Target, a DUF2442 domain-containing protein: MGKLNIDIVATPVFNNNVCIDLLFEDGTRFYDKDHGIDFDLVIKEGPGGGWPNIDLRGSKEEVRAWLEANEWEDIDWMMEDWEE

Starting antibody Fv, with heavy (HC) and light (LC) chains each numbered sequentially: VH: QVQLVQSGAEVKKPGASVKVSCKASGYTFTDYFTNWMRQAPGQGLEWMGWIYSYNGRTTYADKFQGRVTFTLDTSISTAYMELSRLRSDDTAVYYCAREGEEGTGLGYWGQGTLVTVSS VL: DVVMTQSPLSLPVTLGQPASISCRSSQSPSHPLLRRLRHWYLQKPGQSPQLLIYLLSNRFSGVPDRFSGSGSGTDFTLKISRVEAEDVGVYYCMQILQLRLTFGQGTKLEIK

Predicted complex (target, then binder):
Amino acid sequence: MGKLNIDIVATPVFNNNVCIDLLFEDGTRFYDKDHGIDFDLVIKEGPGGGWPNIDLRGSKEEVRAWLEANEWEDIDWMMEDWEE
Amino acid sequence: QVQLVQSGAEVKKPGASVKVSCKASGYTFTDYFTNWMRQAPGQGLEWMGWIYSYNGRTTYADKFQGRVTFTLDTSISTAYMELSRLRSDDTAVYYCAREGEEGTGLGYWGQGTLVTVSS
Amino acid sequence: DVVMTQSPLSLPVTLGQPASISCRSSQSPSHPLLRRLRHWYLQKPGQSPQLLIYLLSNRFSGVPDRFSGSGSGTDFTLKISRVEAEDVGVYYCMQILQLRLTFGQGTKLEIK
Repeated sequence: MGKLNIDIVATPVFNNNVCIDLLFEDGTRFYDKDHGIDFDLVIKEGPGGGWPNIDLRGSKEEVRAWLEANEWEDIDWMMEDWEE
Repeated sequence: QVQLVQSGAEVKKPGASVKVSCKASGYTFTDYFTNWMRQAPGQGLEWMGWIYSYNGRTTYADKFQGRVTFTLDTSISTAYMELSRLRSDDTAVYYCAREGEEGTGLGYWGQGTLVTVSS
Repeated sequence: DVVMTQSPLSLPVTLGQPASISCRSSQSPSHPLLRRLRHWYLQKPGQSPQLLIYLLSNRFSGVPDRFSGSGSGTDFTLKISRVEAEDVGVYYCMQILQLRLTFGQGTKLEIK
């Protein structure tokens, strides 16, 4: 199991000051279609006033499948930053 | 009235260090990043890195890794940039900037601090 | 690291004529929505840089409507429909990728 750090266009959803989900612009949520992976919120809003930064956590194969299902491009190149 | 006010110009010798301050007002300092840039005479803008006031996390551009250190004093809403082992090509105007709201990039800039490195 | 290449680096323009400045990044964000994290700054002589266009195509407050931005893929463009004397300065593109900021080299716009 390992992780991949990404910027993501989403709004973090909080319950009792704990990030529990991400809300995407189309109204769906991360855990609606998580493909068996998790995320950790690293930065709520990036240093240019931009989008959150997260760690995707799971097996390399599961994280790749999630990226493929969610319109990410150049995935082979992205996975070069896979940790562990 | 977001405002970033930087410390005054500095003259340094090669091998010394310089510490530039950036005092923030008009916002909750601990909610935001402070980015640092520099601009050598007649040259373009260079991003040096940032510090996140919320937790002190830093990121440095590769060119400056090992020579630059960002710090904070949250009691006076001030960020600092220290550049060590100065060379003549470190002569530049140094800027701090804060991100704008809702994806606006770097919306608020300090006035700049000229650092001159000469023998 | 990401390299941002601006073109042209020097842009002499006749007053009232259009101008166009382009930027190309060596790396593009791997999601189409993240490609919006691209901005333009104007540094007028003797001043700090000021935000001009944000999120690819939005004019910052107070920016005249003769300025417009667009882009796709690795490329993005600033256009000035009708150059005025106050537009003189150095234009910088900037991209945010994986929490890192990269500026282009700058385009010096001058009135000829």

All structures and effects on binding described here come from computation, not from experiment.

## Design 1

LC L33I changes a CDR-L1 leucine that rests against target Val9. The modelled interaction gets much weaker, and the complex can no longer be predicted with confidence. Isoleucine branches closer to the backbone and may fit this loop poorly, but there are no reliable contacts to confirm that.

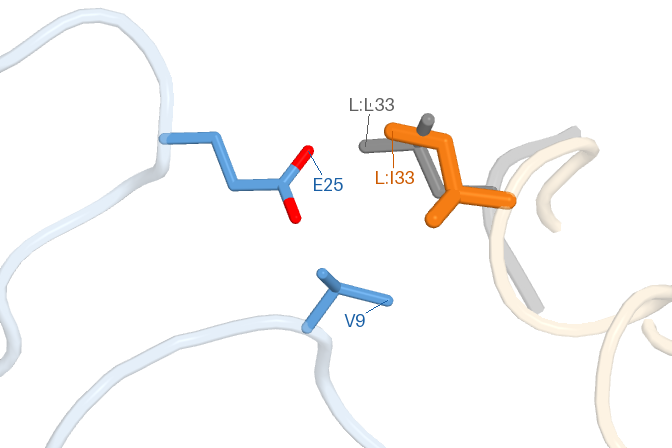
LC L33I beside target Val9 and Glu25, with the old side chain in gray, the new one in orange and the target in blue. Throughout, dashed lines are the polar contacts of just the one model drawn; the text follows the consensus of the predictions, so the two can differ.

## Design 2

HC E99N/G105N alters CDR-H3, where the glutamate lies along target Pro47, Gly48 and Gly49 and the glycine shares a backbone hydrogen bond with Gly48. The result is a weaker modelled interaction. HC Asn99 only grazes the target. HC Asn105 bonds to the backbone of target Pro47, while HC Asn35 loses its own bond there. Either replacement could disturb the close fit to this glycine-rich loop.

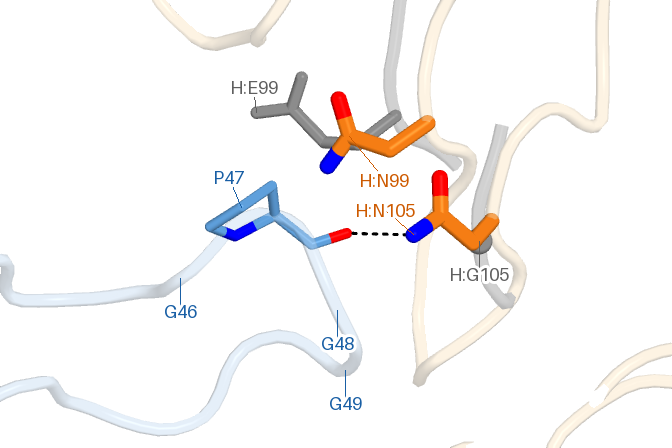
HC E99N/G105N with target Gly46, Pro47, Gly48 and Gly49.

## Design 3

In LC S30G/Q98K, the outgoing serine touches target Trp72 and Met78 and bonds backbone to backbone with Glu73. The glutamine hydrogen-bonds to target Asn5 and Asp7. The modelled interaction gets stronger, and this design becomes the incumbent, on which further replacements are made.

LC Lys98 gives up target Asn5 but lies against Trp77 and forms a salt bridge with Asp81. LC Gly30 keeps only the backbone bond. Lysine plausibly suits an aromatic ring beside an acid, though the two replacements are not tested separately.

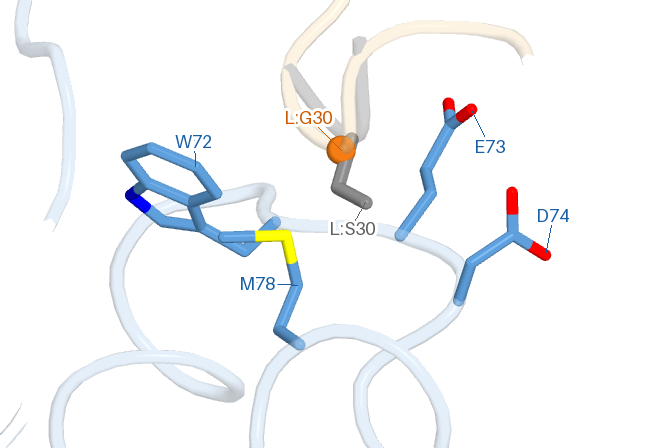
LC S30G with target Trp72, Glu73, Asp74 and Met78.

## Design 4

LC S28G removes a side chain that just brushes target Trp77. This strengthens the modelled interaction and is carried forward. LC Gly28 makes little contact itself, but LC Lys98 now packs against target Asp81 and bonds to the Trp77 backbone. HC Asn35 loses its bond to target Pro47. Glycine's flexibility may help the light-chain loops settle against the target.

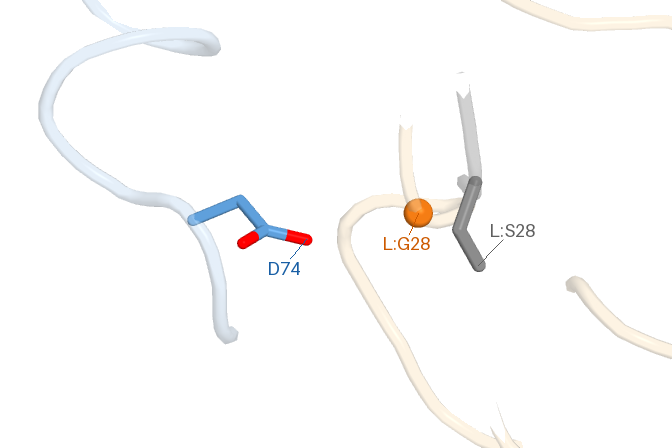
LC S28G near target Asp74.

## Design 5

HC F33V comes with LC H31N. The phenylalanine covers target Ile43, Gly46 and Pro47, and the histidine touches target Trp72 and bonds to the Asn70 backbone. The modelled interaction becomes far weaker. The smaller residues lose target Gly46 and the Asn70 bond while keeping their other contacts, so shorter reach at either site may be responsible.

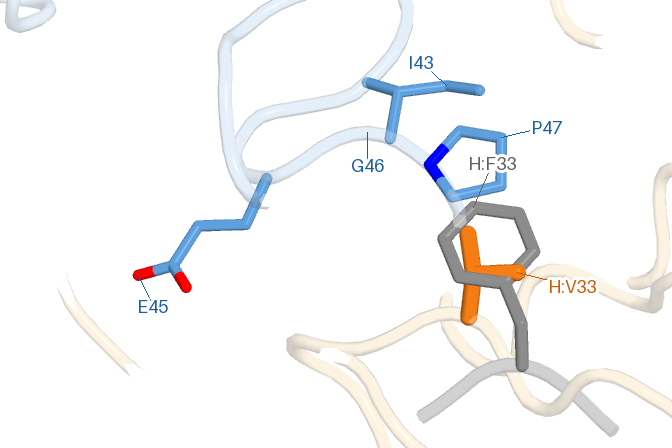
HC F33V with target Ile43, Glu45, Gly46 and Pro47.

## Design 6

LC L34I reshapes a leucine seated among target Asp7, Val9 and Trp72. A much weaker modelled interaction follows. Of those partners, the isoleucine retains only Val9. The two side chains have the same size and similar hydrophobicity, so the site appears to select for shape.

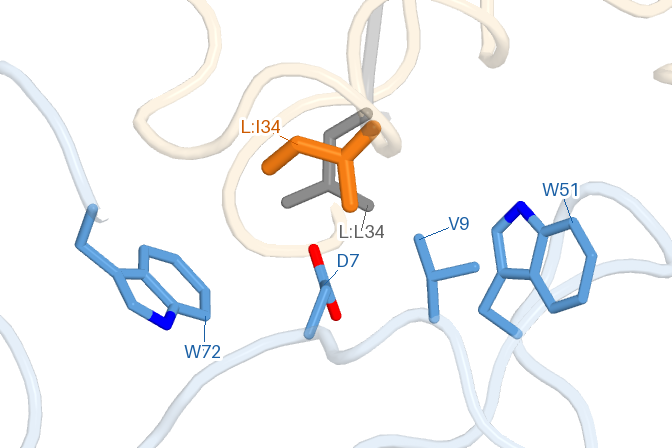
LC L34I with target Asp7, Val9, Trp51 and Trp72.

## Design 7

LC K98W/L99S changes neighbours in CDR-L3: the lysine that engages target Trp77 and Asp81, and the leucine against target Ile43, Pro47 and Asn53. The modelled interaction weakens sharply, leaving no dependable placement of the antibody. Removing a salt bridge and a hydrophobic contact together is a likely cause.

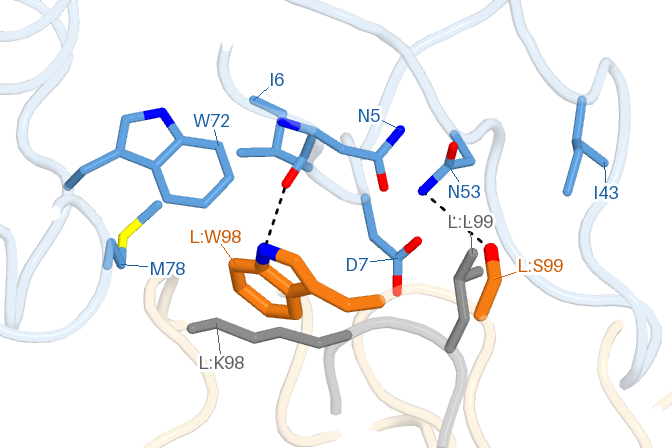
LC K98W/L99S with target residues including Asp7, Ile43, Asn53 and Met78.

## Design 8

LC H31F exchanges the histidine at target Asn70 and Trp72 for a nonpolar ring. The modelled interaction is much weaker than the incumbent's. Phenylalanine touches target Val9 and Trp72, and contacts appear elsewhere, but it cannot hydrogen-bond to the Asn70 backbone. Asparagine also loses that bond in design 5, which suggests that the site needs both histidine's polarity and its geometry.

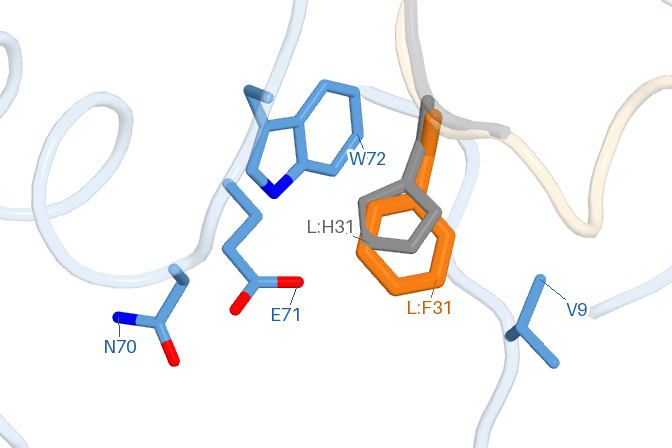
LC H31F with target Val9, Asn70, Glu71 and Trp72.

## Design 9

HC T104R and LC G30V replace a threonine that skims target Gly48 and the glycine bonded to the backbone of target Glu73. Together they weaken the modelled interaction. The arginine makes only faint contact. The valine keeps the backbone bond and adds packing against target Trp72, Trp77 and Met78, but LC Pro32 leaves target Glu73 and LC Lys98 loses its bond to target Trp77. The added bulk may displace its neighbours.

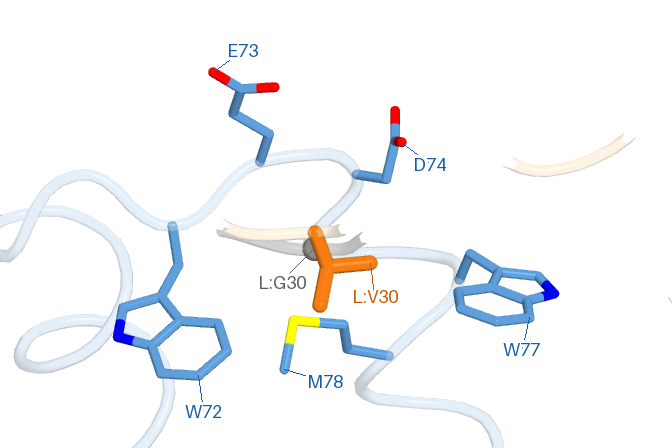
LC G30V with target Trp72, Glu73, Asp74, Trp77 and Met78.

## Design 10

HC F33I/E99K/T104G is combined with LC K98N. On the target, the phenylalanine touches Ile43, Gly46 and Pro47, the glutamate Gly48 and Gly49, the threonine Gly48 lightly, and the lysine Trp77 and Asp81. The modelled interaction gets far weaker.

HC Lys99 reaches target Glu45, but HC Ile33 misses target Gly46 and LC Asn98 holds only target Asp7. The lost ring and salt bridge are plausible causes, although no single replacement can be blamed.

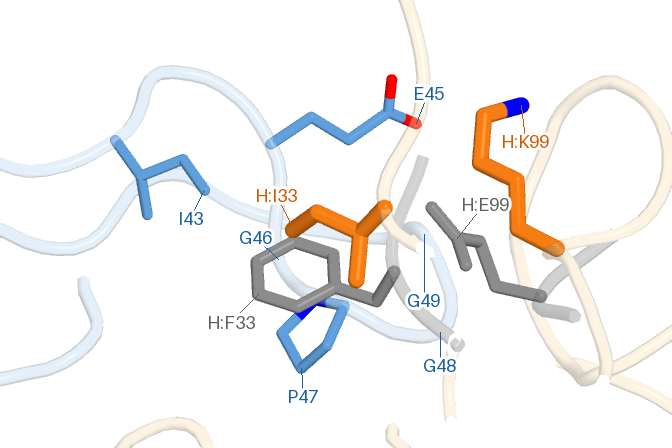
HC F33I/E99K with target Ile43 and Glu45 through Gly49.

## Design 11

HC F33M and LC G28K change the ring over target Ile43, Gly46 and Pro47 and a glycine at the fringe of target Asp74 and Trp77. Here the modelled interaction weakens. LC Lys28 forms salt bridges with target Glu73 and Asp74, yet HC Met33 loses target Gly46, and LC Lys98 loses its bond to target Trp77. The new charge pairs apparently do not make up for the poorer fit.

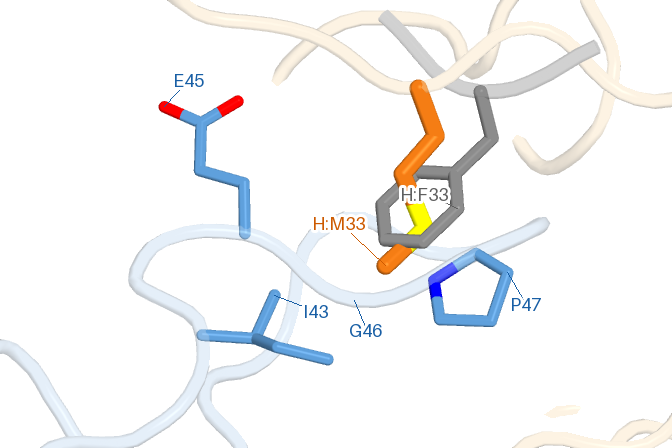
HC F33M with target Ile43, Glu45, Gly46 and Pro47.

## Design 12

HC R57Y accompanies LC Q27H/L33Y/K98E. On the target, the arginine brushes Val42 and Ile43, the glutamine touches Trp77, the leucine Val9, and the lysine Trp77 and Asp81. The modelled interaction turns much weaker, with no trustworthy structure to inspect. Repulsion between LC Glu98 and target Asp81 may contribute, as may changing LC Leu33, which is sensitive in design 1.

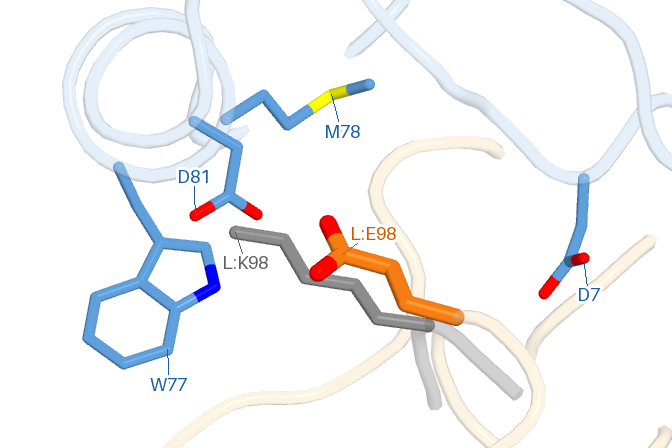
LC K98E with target Asp7, Trp77, Met78 and Asp81.

## Design 13

HC E99K/T104P/L106S/G107E rewrites much of CDR-H3. The glutamate lies against target Gly48 and Gly49, the threonine grazes Gly48, and the leucine and glycine have no consistent target contact. The modelled interaction grows stronger, making this the new incumbent.

HC Lys99 forms a salt bridge with target Glu45, and HC Pro104 rests on target Gly49, while the other two replacements stay out of steady contact. LC Arg36 and LC Leu55 gain target Trp51, and LC Leu37 gains target Gly49, though HC Gly105 loses its backbone bond. Charge pairing and a stiffer loop may both help, but the gain belongs to the whole set.

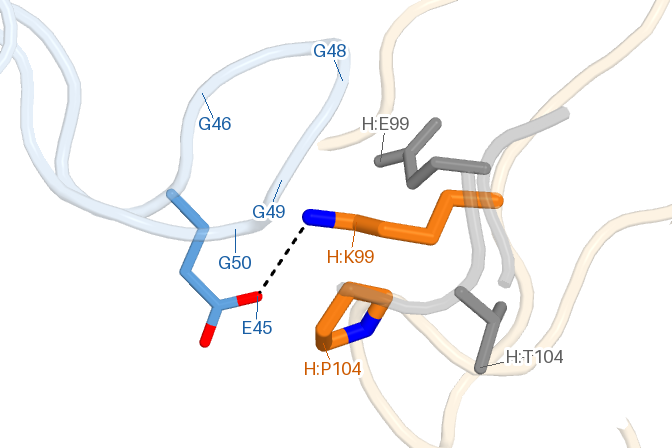
HC E99K/T104P with target Glu45, Gly46, Gly48, Gly49 and Gly50.

## Design 14

HC N55D adds a negative charge at a CDR-H2 position with no lasting target contact. The modelled interaction is essentially unchanged, and the incumbent stays. The aspartate finds no partner either, which probably explains the indifference.

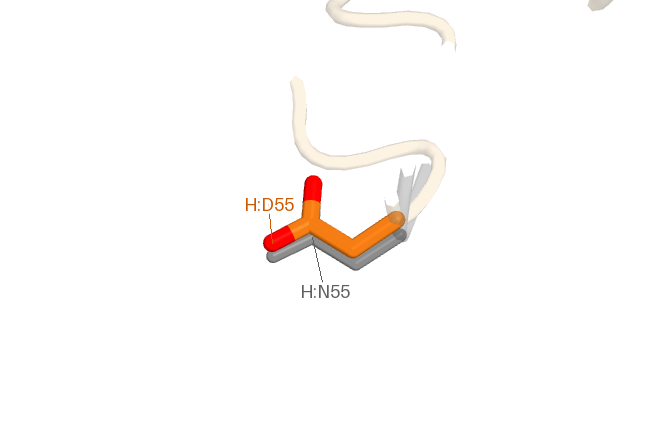
HC N55D, with no target residue near enough to show.

## Design 15

HC P104K and LC L34S replace the proline on target Gly49 and the leucine among target Asp7, Val9 and Trp72. The pair makes the modelled interaction much weaker. Both new residues scarcely reach the target, and LC Arg36 and LC Leu37 lose the packing gained in design 13. Serine is probably too small to fill the leucine's place, and losing the proline may add to the cost.

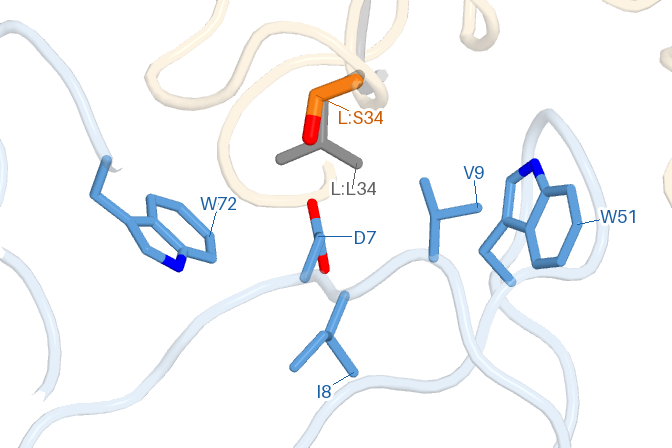
LC L34S with target Asp7, Ile8, Val9, Trp51 and Trp72.

## Design 16

LC H31N/P32K alters the histidine at target Asn70 and Trp72 and the proline against target Glu73. The modelled interaction comes out weaker. LC Lys32 pairs with target Glu71, but LC Asn31 again lacks the bond to target Asn70, and HC Lys99 loses its salt bridge. These losses seem to outweigh the new pairing.

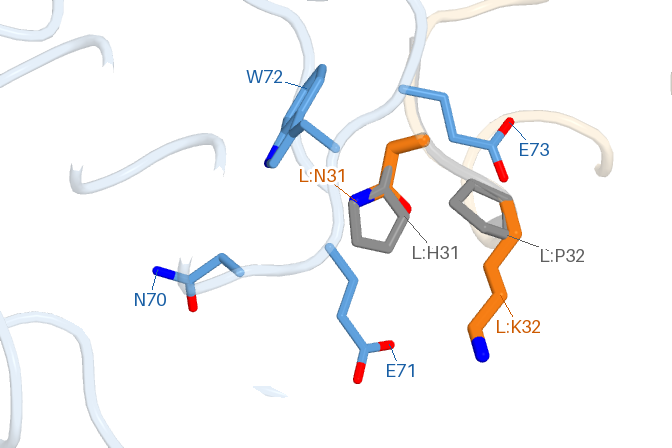
LC H31N/P32K with target Asn70, Glu71, Trp72 and Glu73.

## Design 17

HC N55D, at a position without steady contact, joins LC G28S/G30S/K98Q, which restores the starting light chain. The outgoing LC residues respectively brush target Asp74 and Trp77, bond to Glu73, and engage Trp77 and Asp81. The modelled interaction gets weaker.

LC Ser30 regains target Trp72 and Met78, while LC Gln98 holds only target Asp7. Since HC N55D alone makes little difference, the light-chain reversions probably account for the decline.

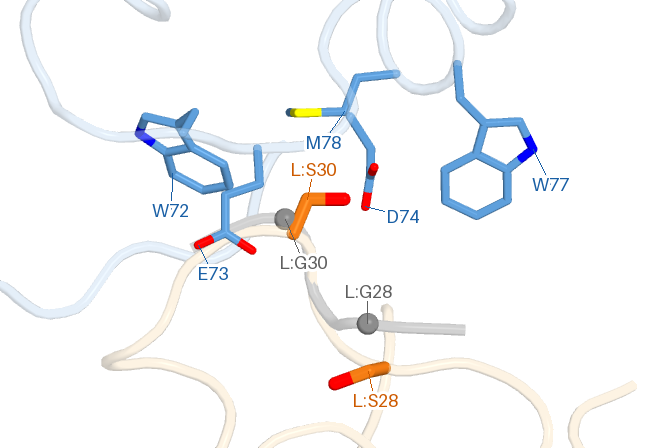
LC G28S/G30S with target Trp72, Glu73, Asp74, Trp77 and Met78.

## Design 18

HC P104L and LC P29Q remove two prolines, the first resting on target Gly49 and the second lightly touching target Trp72, Trp77 and Met78. The outcome is a weaker modelled interaction. Neither new side chain makes firm contact, and LC Leu37 loses target Gly49. One or both prolines may help by holding a loop in shape.

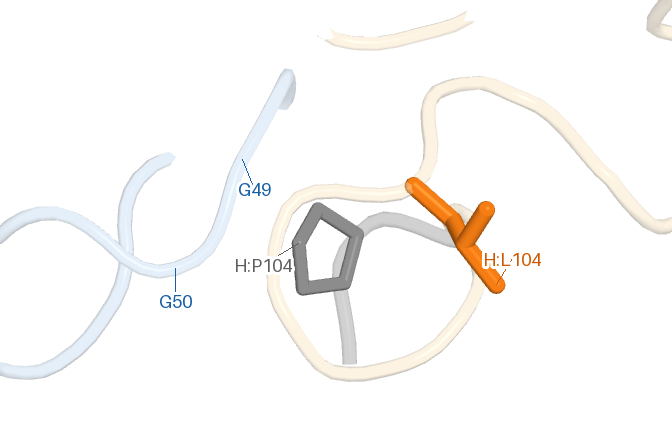
HC P104L with target Gly49 and Gly50.

## The overall best

Design 13 is the best, with a modelled interaction far stronger than that of the starting Fv. It carries HC E99K/T104P/L106S/G107E and LC S28G/S30G/Q98K.

Its sequence: VH: QVQLVQSGAEVKKPGASVKVSCKASGYTFTDYFTNWMRQAPGQGLEWMGWIYSYNGRTTYADKFQGRVTFTLDTSISTAYMELSRLRSDDTAVYYCARKGEEGPGSEYWGQGTLVTVSS VL: DVVMTQSPLSLPVTLGQPASISCRSSQGPGHPLLRRLRHWYLQKPGQSPQLLIYLLSNRFSGVPDRFSGSGSGTDFTLKISRVEAEDVGVYYCMQILKLRLTFGQGTKLEIK

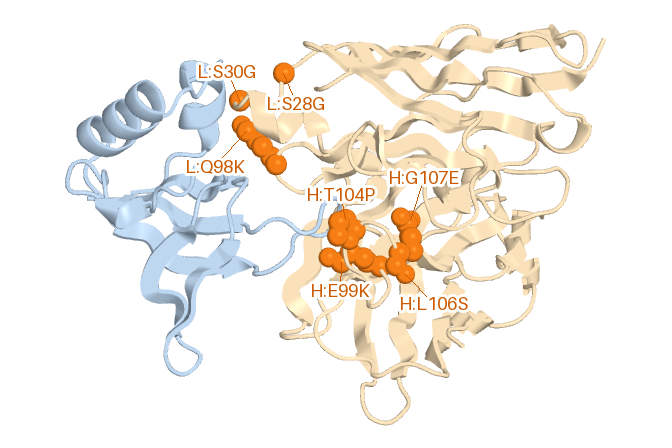
The whole complex, with the target in pale blue, the binder in pale orange and side chains that differ from the start as orange spheres.

## What this target wants

The predictions favor a precisely shaped CDR-L1. Single replacements support leucines at LC 33 and LC 34 against target Val9, and histidine at LC 31 for target Asn70 and Trp72. Glycine is favored at LC 28 and, less certainly, at LC 30.

Along the target stretch from Ile43 to Gly49, the favored residues are HC Phe33, HC Pro104 and LC Leu99. Lysines at HC 99 and LC 98 complement target Glu45 and Asp81, respectively. All of these preferences are inferred from combined replacements. LC Arg35 and LC Arg36 also pair with target Glu73 and Glu25, but are never varied.

The predictions argue against isoleucine in place of LC Leu33 or LC Leu34, and against losing the hydrogen bond from LC His31. More tentatively, they disfavor nonaromatic residues at HC 33 and removal of the positive charge at LC 98. Extra salt bridges or packing do not ensure a stronger modelled interaction when existing contacts are lost along the way.